# Fitting a nanobody to the PRC barrel of RimM

An acidic surface with exposed hydrophobic side chains poses a double problem: a binder must cover the greasy groups without stranding nearby carboxylates or backbone atoms away from water. The target here, the PRC barrel domain of ribosome maturation factor RimM from Thermobifida fusca, presents such a surface across several strands and loops. Nothing has been tested at the bench, so every structure and binding effect below is a model's prediction.

Target: PDEFHDHELIGLRVETVDGEAVGEVVDVLHHAQDMLVVSGEKGSEVLVPFVRELVPDVDTAAGRVVIDPPPGL

Starting nanobody: QVQLVESGGGLVRTGGSLRLSCAASGSIDSGYLFKWYRQAPGLQREWIATIFSSGRPHYASSVEGRFTGSRENEETVYLYLNNLEPEDTAVYYCEVRNIYNGVSYWGQGTQVTVSS

Residues are numbered sequentially along each chain, with no antibody numbering scheme. All changes are in the binder, and each design is built from and compared with the current lead, initially the starting nanobody.

## The rim around target L29 and H31

The first change is S30D, in CDR1, where the serine has no lasting contact with the target. If it is introduced, predicted binding stays about the same. The aspartate touches and hydrogen bonds to target H31, but an exposed bond may do little more than replace one to water. The lead is unchanged.

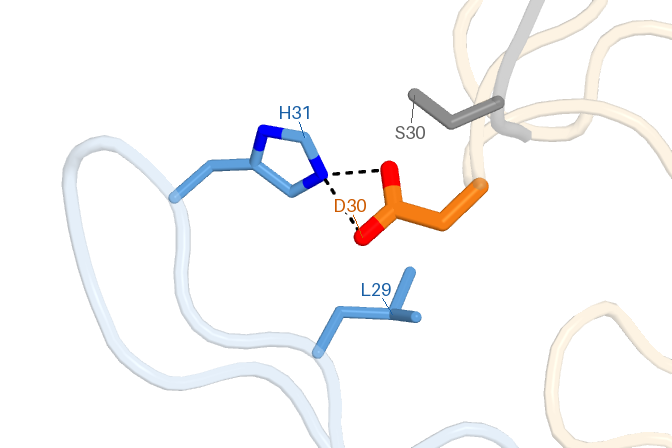
S30D near target L29 and H31, with the old side chain gray, the new one orange and target residues blue. These views use one predicted model apiece and draw its polar contacts as dashes; some don't hold up in repeat predictions, and the text doesn't count them.

L33I/F52I/Y100I alters all three CDRs. Binder L33 rests against target E45, F52 against V26 and S39, and Y100 against L29 and H31. By the model's reckoning, this variant is a weaker binder than the current lead. It has no reliable pose and is dropped. Isoleucine branches close to the backbone and may fit poorly, but the design cannot show where.

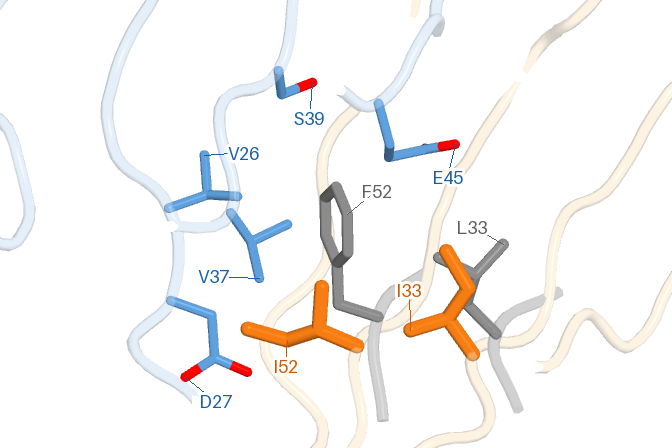
F52I and L33I with target V26, D27, V37, S39 and E45.

Y100I alone replaces the CDR3 tyrosine lying on target L29 and H31. It makes predicted binding no different and is not kept. Isoleucine covers the same residues, so a ring seems unnecessary here. The previous loss therefore probably involves L33I, F52I or the combination.

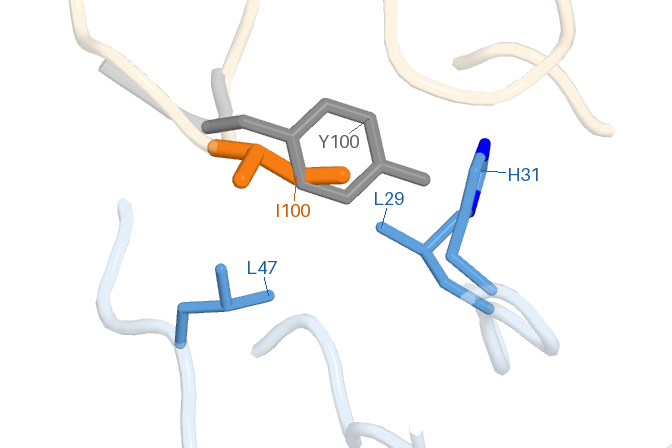
Y100I beside target L29, H31 and L47.

S30D/S53W/Y100F revisits the free serine and the tyrosine on target L29 and H31, and adds a change at CDR2's S53, which only grazes target D27. In the model, this variant seems to bind more strongly, and it becomes the current lead. D30 touches target L29 and bonds to H31, while F100 extends its packing to L47. The W53 backbone hydrogen bonds to target D27, and neighboring binder S54 gains bonds to D27 and the V26 backbone. A better seated CDR2 may explain the gain, though no single change can be credited.

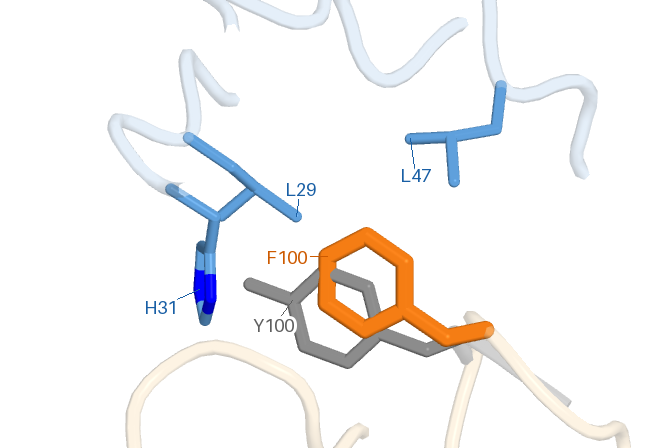
Y100F among target L29, H31 and L47.

## The face of the target's strands

R56Y replaces a CDR2 arginine that forms a salt bridge with target E24 and touches V26. It is expected to leave binding as is. Tyrosine hydrogen bonds to E24 and packs against it, I10 and V26, while binder H58 loses contact with V26. The new packing may just offset what is lost, and R56 stays.

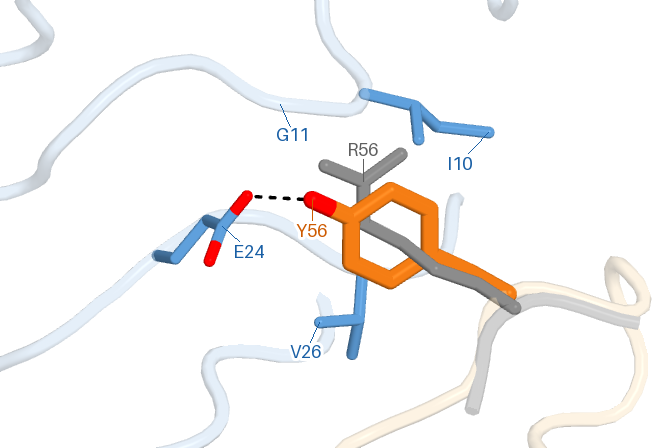
R56Y with target I10, G11, E24 and V26.

I99R concerns the CDR3 isoleucine that covers target V37 and L47. With this change, binding is predicted to weaken. No dependable pose emerges, and I99 is retained. Although the target is acidic overall, this spot is hydrophobic, and burying a charge there is probably costly.

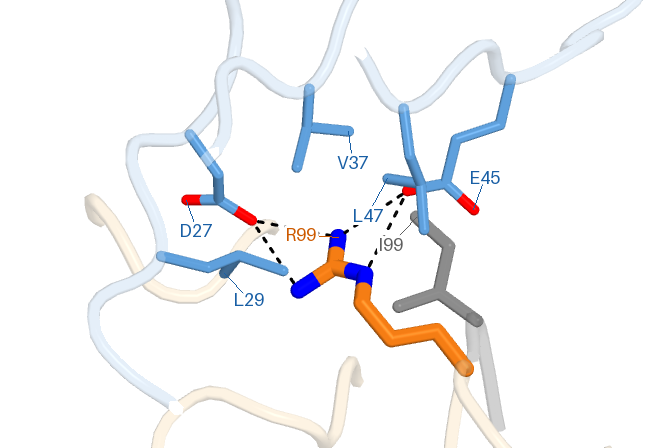
I99R with target D27, L29, V37, E45 and L47.

K35A shortens a CDR1 lysine that forms a salt bridge with target E45 and a hydrogen bond with the G43 backbone. The model reckons this variant a weaker binder than the current lead. Alanine makes no steady contact, suggesting that the lysine's reach and charged tip matter. K35 stays.

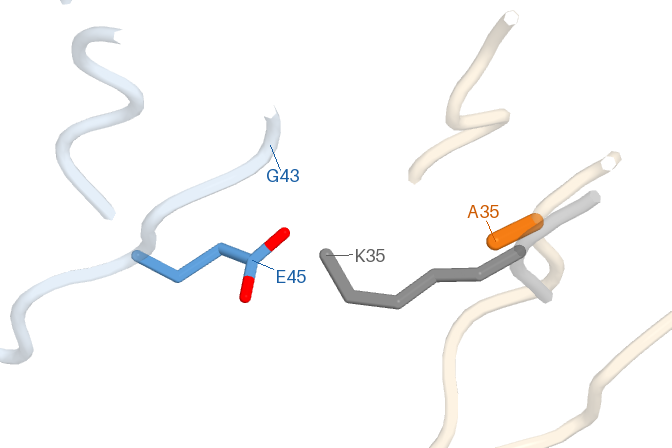
K35A opposite target G43 and E45.

## The edge from target V26 to H31

D30R reverses the charge of the residue that touches target L29 and bonds to H31. It makes no appreciable difference to computed binding. Arginine keeps L29, forms a salt bridge with D27 and bonds to the V28 backbone, but binder S54 loses its bonds to V26 and D27. The exchange appears even, and D30 remains.

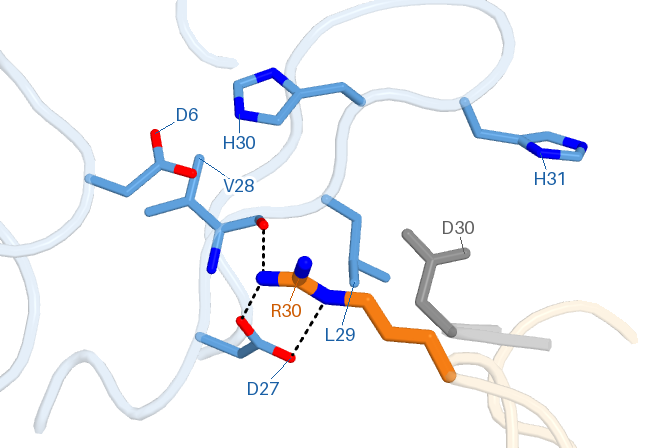
D30R near target D6, D27, V28, L29, H30 and H31.

D30S/W53S/H58Y restores two serines and enlarges a CDR2 histidine. In the lead, D30 contacts target L29 and H31, the W53 backbone bonds to D27, and H58 bonds to E24 and S39 while packing on V26. This variant seems, in the prediction, to bind far less strongly. It lacks a credible pose and is discarded. Tyrosine may disrupt the histidine's bonds, but the reversions could also contribute.

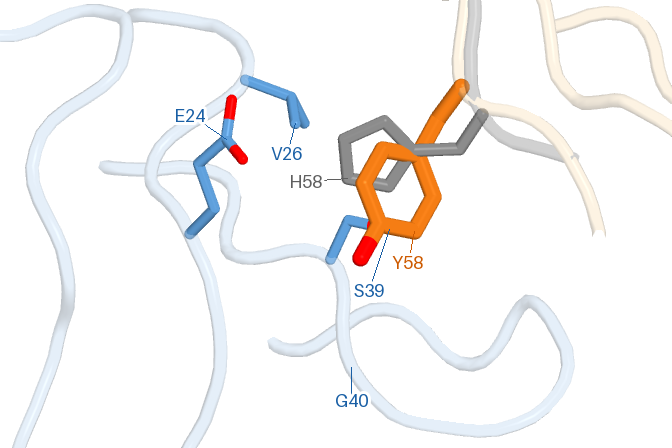
H58Y with target E24, V26, S39 and G40.

S54D changes the CDR2 serine whose side chain bonds to the target V26 backbone and whose backbone bonds to D27. It is expected to weaken binding. The pose becomes uncertain, and the change is rejected. Aspartate cannot donate a side-chain hydrogen bond as serine can, and it would bring a negative charge close to target D27.

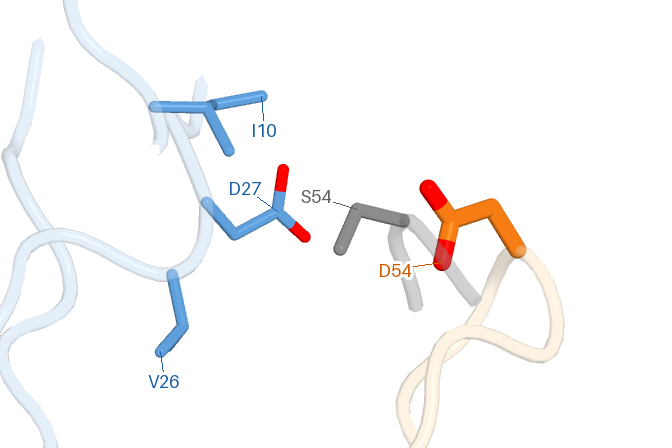
S54D beside target I10, V26 and D27.

F100L removes the ring that covers target L29, H31 and L47. If it is introduced, modelled binding holds about steady. Leucine keeps L29 and H31 but loses L47, while binder I99 picks up L29. As with isoleucine earlier, an aliphatic group seems sufficient. The lead keeps F100.

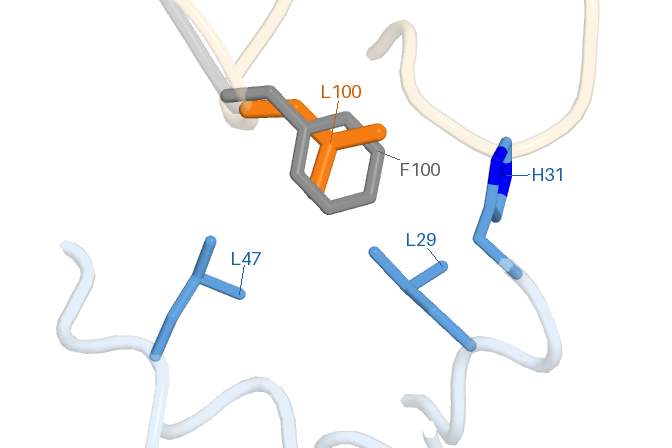
F100L among target L29, H31 and L47.

F52T/S54R/G102D spans CDR2 and CDR3. In the lead, F52 lies across target V26, V37, S39 and E45, S54 bonds to V26 and D27, and G102 has no regular partner. The model rates this variant about as good a binder as the current lead, which stands. T52 hydrogen bonds to D27 and the V26 backbone, R54 retains only its backbone bond to D27, and D102 remains free. Binder H58 also loses its bond to target E24, so gains and losses may cancel.

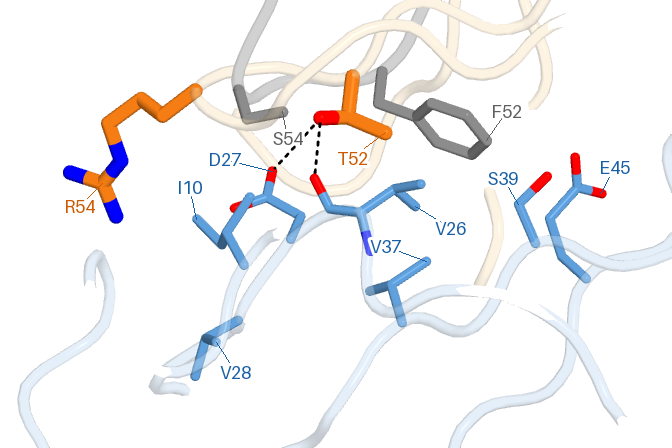
F52T and S54R with target I10, V26, D27, V28, V37, S39 and E45.

## CDR1 and CDR2 across the site

D29N/D30H/K35T lies wholly in CDR1. Binder D29 brushes target H31, D30 contacts target L29 and H31, and K35 holds G43 and E45. The set makes predicted binding far weaker. It yields no trustworthy pose and is not kept. Given the alanine result, losing K35 is the likeliest cause, though it is not isolated here.

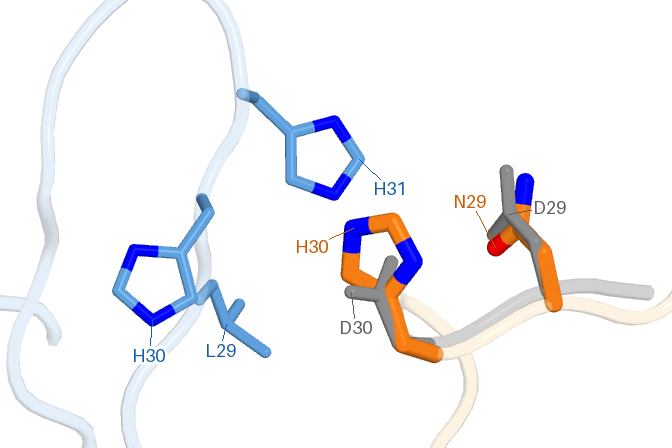
D30H and D29N, laid onto the lead's pose, near target L29, H30 and H31.

K35H offers a ring in place of the lysine that engages target G43 and E45. This variant appears in the model to bind far less strongly, and the model cannot place it with confidence. Histidine is shorter and mostly uncharged at neutral pH, so it probably cannot reproduce the lysine's bonds. K35 is retained.

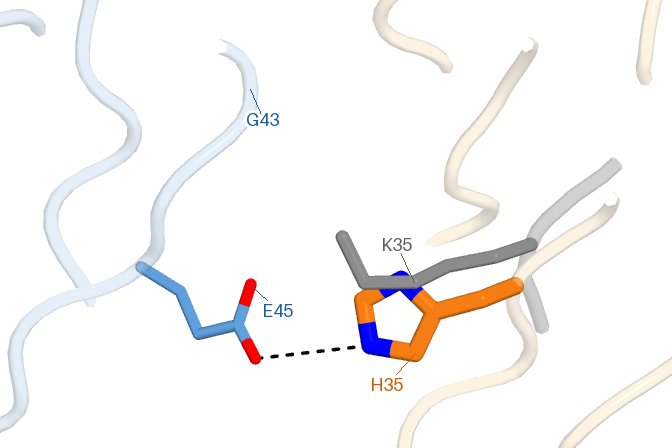
K35H opposite target G43 and E45.

S54N returns to the serine bonded to target V26 and D27. It is expected to improve binding, and the design becomes the current lead. Asparagine preserves the bond to the V26 backbone and packs against D27, although the backbone bond to D27 is no longer seen. It is about the size of the aspartate tried earlier, so the difference probably lies in its neutral amide, which can donate hydrogen bonds.

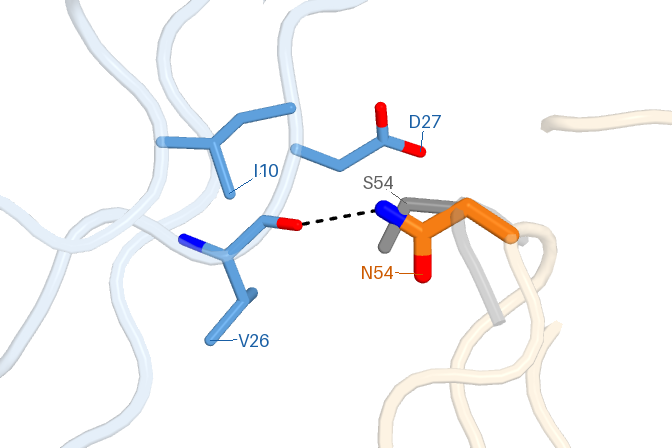
S54N beside target I10, V26 and D27.

D30N/K35I/I99K alters D30 on target L29 and H31, K35 on G43 and E45, and I99 on V37, E45 and L47. If these changes are introduced, binding is predicted to weaken greatly. There is no settled pose, and the lead stands. The design both removes the lysine at 35 and puts a charge at 99, echoing two earlier losses, but their shares cannot be separated.

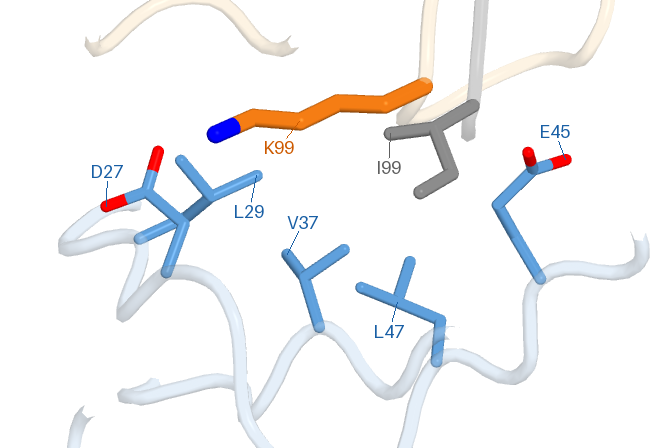
I99K, laid onto the lead's pose, with target D27, L29, V37, E45 and L47.

F52S removes the CDR2 ring spread over target V26, V37, S39 and E45. By the model's reckoning, this variant is a far stronger binder, and it becomes the current lead. Serine hydrogen bonds to the V26 backbone and sits against V26 and D27. Binder N54 gains a backbone bond to D27, L33 reaches V37, and framework W47 reaches E41. A small hydroxyl-bearing residue may let CDR2 settle against the strand edge. Threonine made a similar bond without a net gain, but its extra methyl group or companion changes may have masked a benefit.

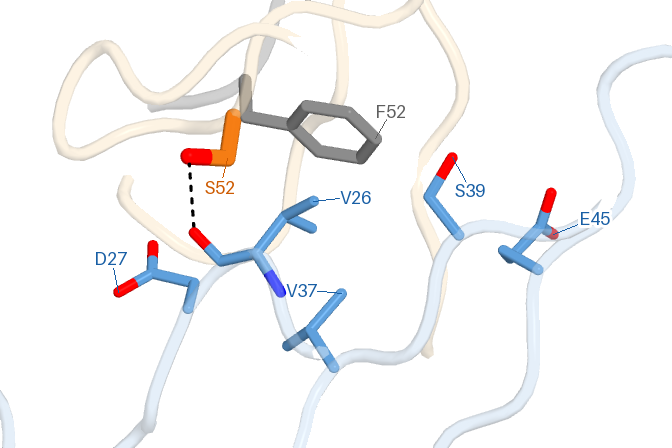
F52S with target V26, D27, V37, S39 and E45.

## What this target wants

The best design overall carries S30D/F52S/S53W/S54N/Y100F. It has a confidently modelled interface and is predicted to bind far more strongly than the starting nanobody.

Final nanobody: QVQLVESGGGLVRTGGSLRLSCAASGSIDDGYLFKWYRQAPGLQREWIATISWNGRPHYASSVEGRFTGSRENEETVYLYLNNLEPEDTAVYYCEVRNIFNGVSYWGQGTQVTVSS

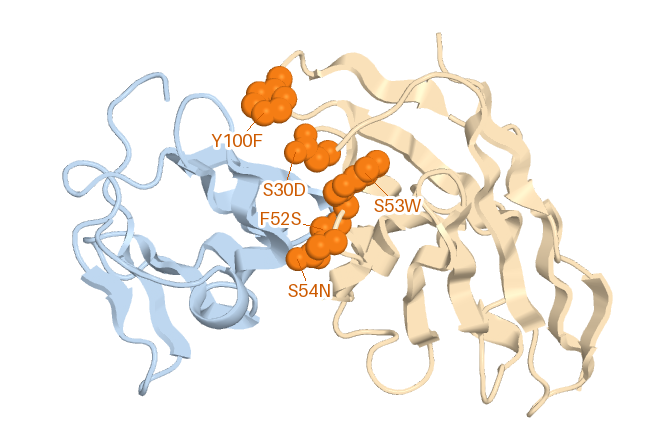
The final complex, with the target pale blue, the binder pale orange and the side chains that differ from the start as orange spheres.

The predictions favor small, neutral hydrogen-bond donors facing target V26 and D27: serine at binder position 52 and asparagine at 54. They also favor lysine at 35, which pairs with target E45 alongside binder R97, and hydrophobic I99 over target V37 and L47. Binder L33, W47 and H58 add contacts and W53 is carried along, but none of these positions, nor R97, is tested alone.

The periphery is more permissive. Binder position 100 accepts aromatic or aliphatic groups against target L29 and H31, position 56 accepts arginine or tyrosine beside target E24, and position 30 accepts serine or either charge.

The predictions argue against replacing binder K35, placing a positive charge at 99 or a negative one at 54, and keeping a bulky ring at 52. On this acidic target, charge appears to help only where it meets a suitably placed partner.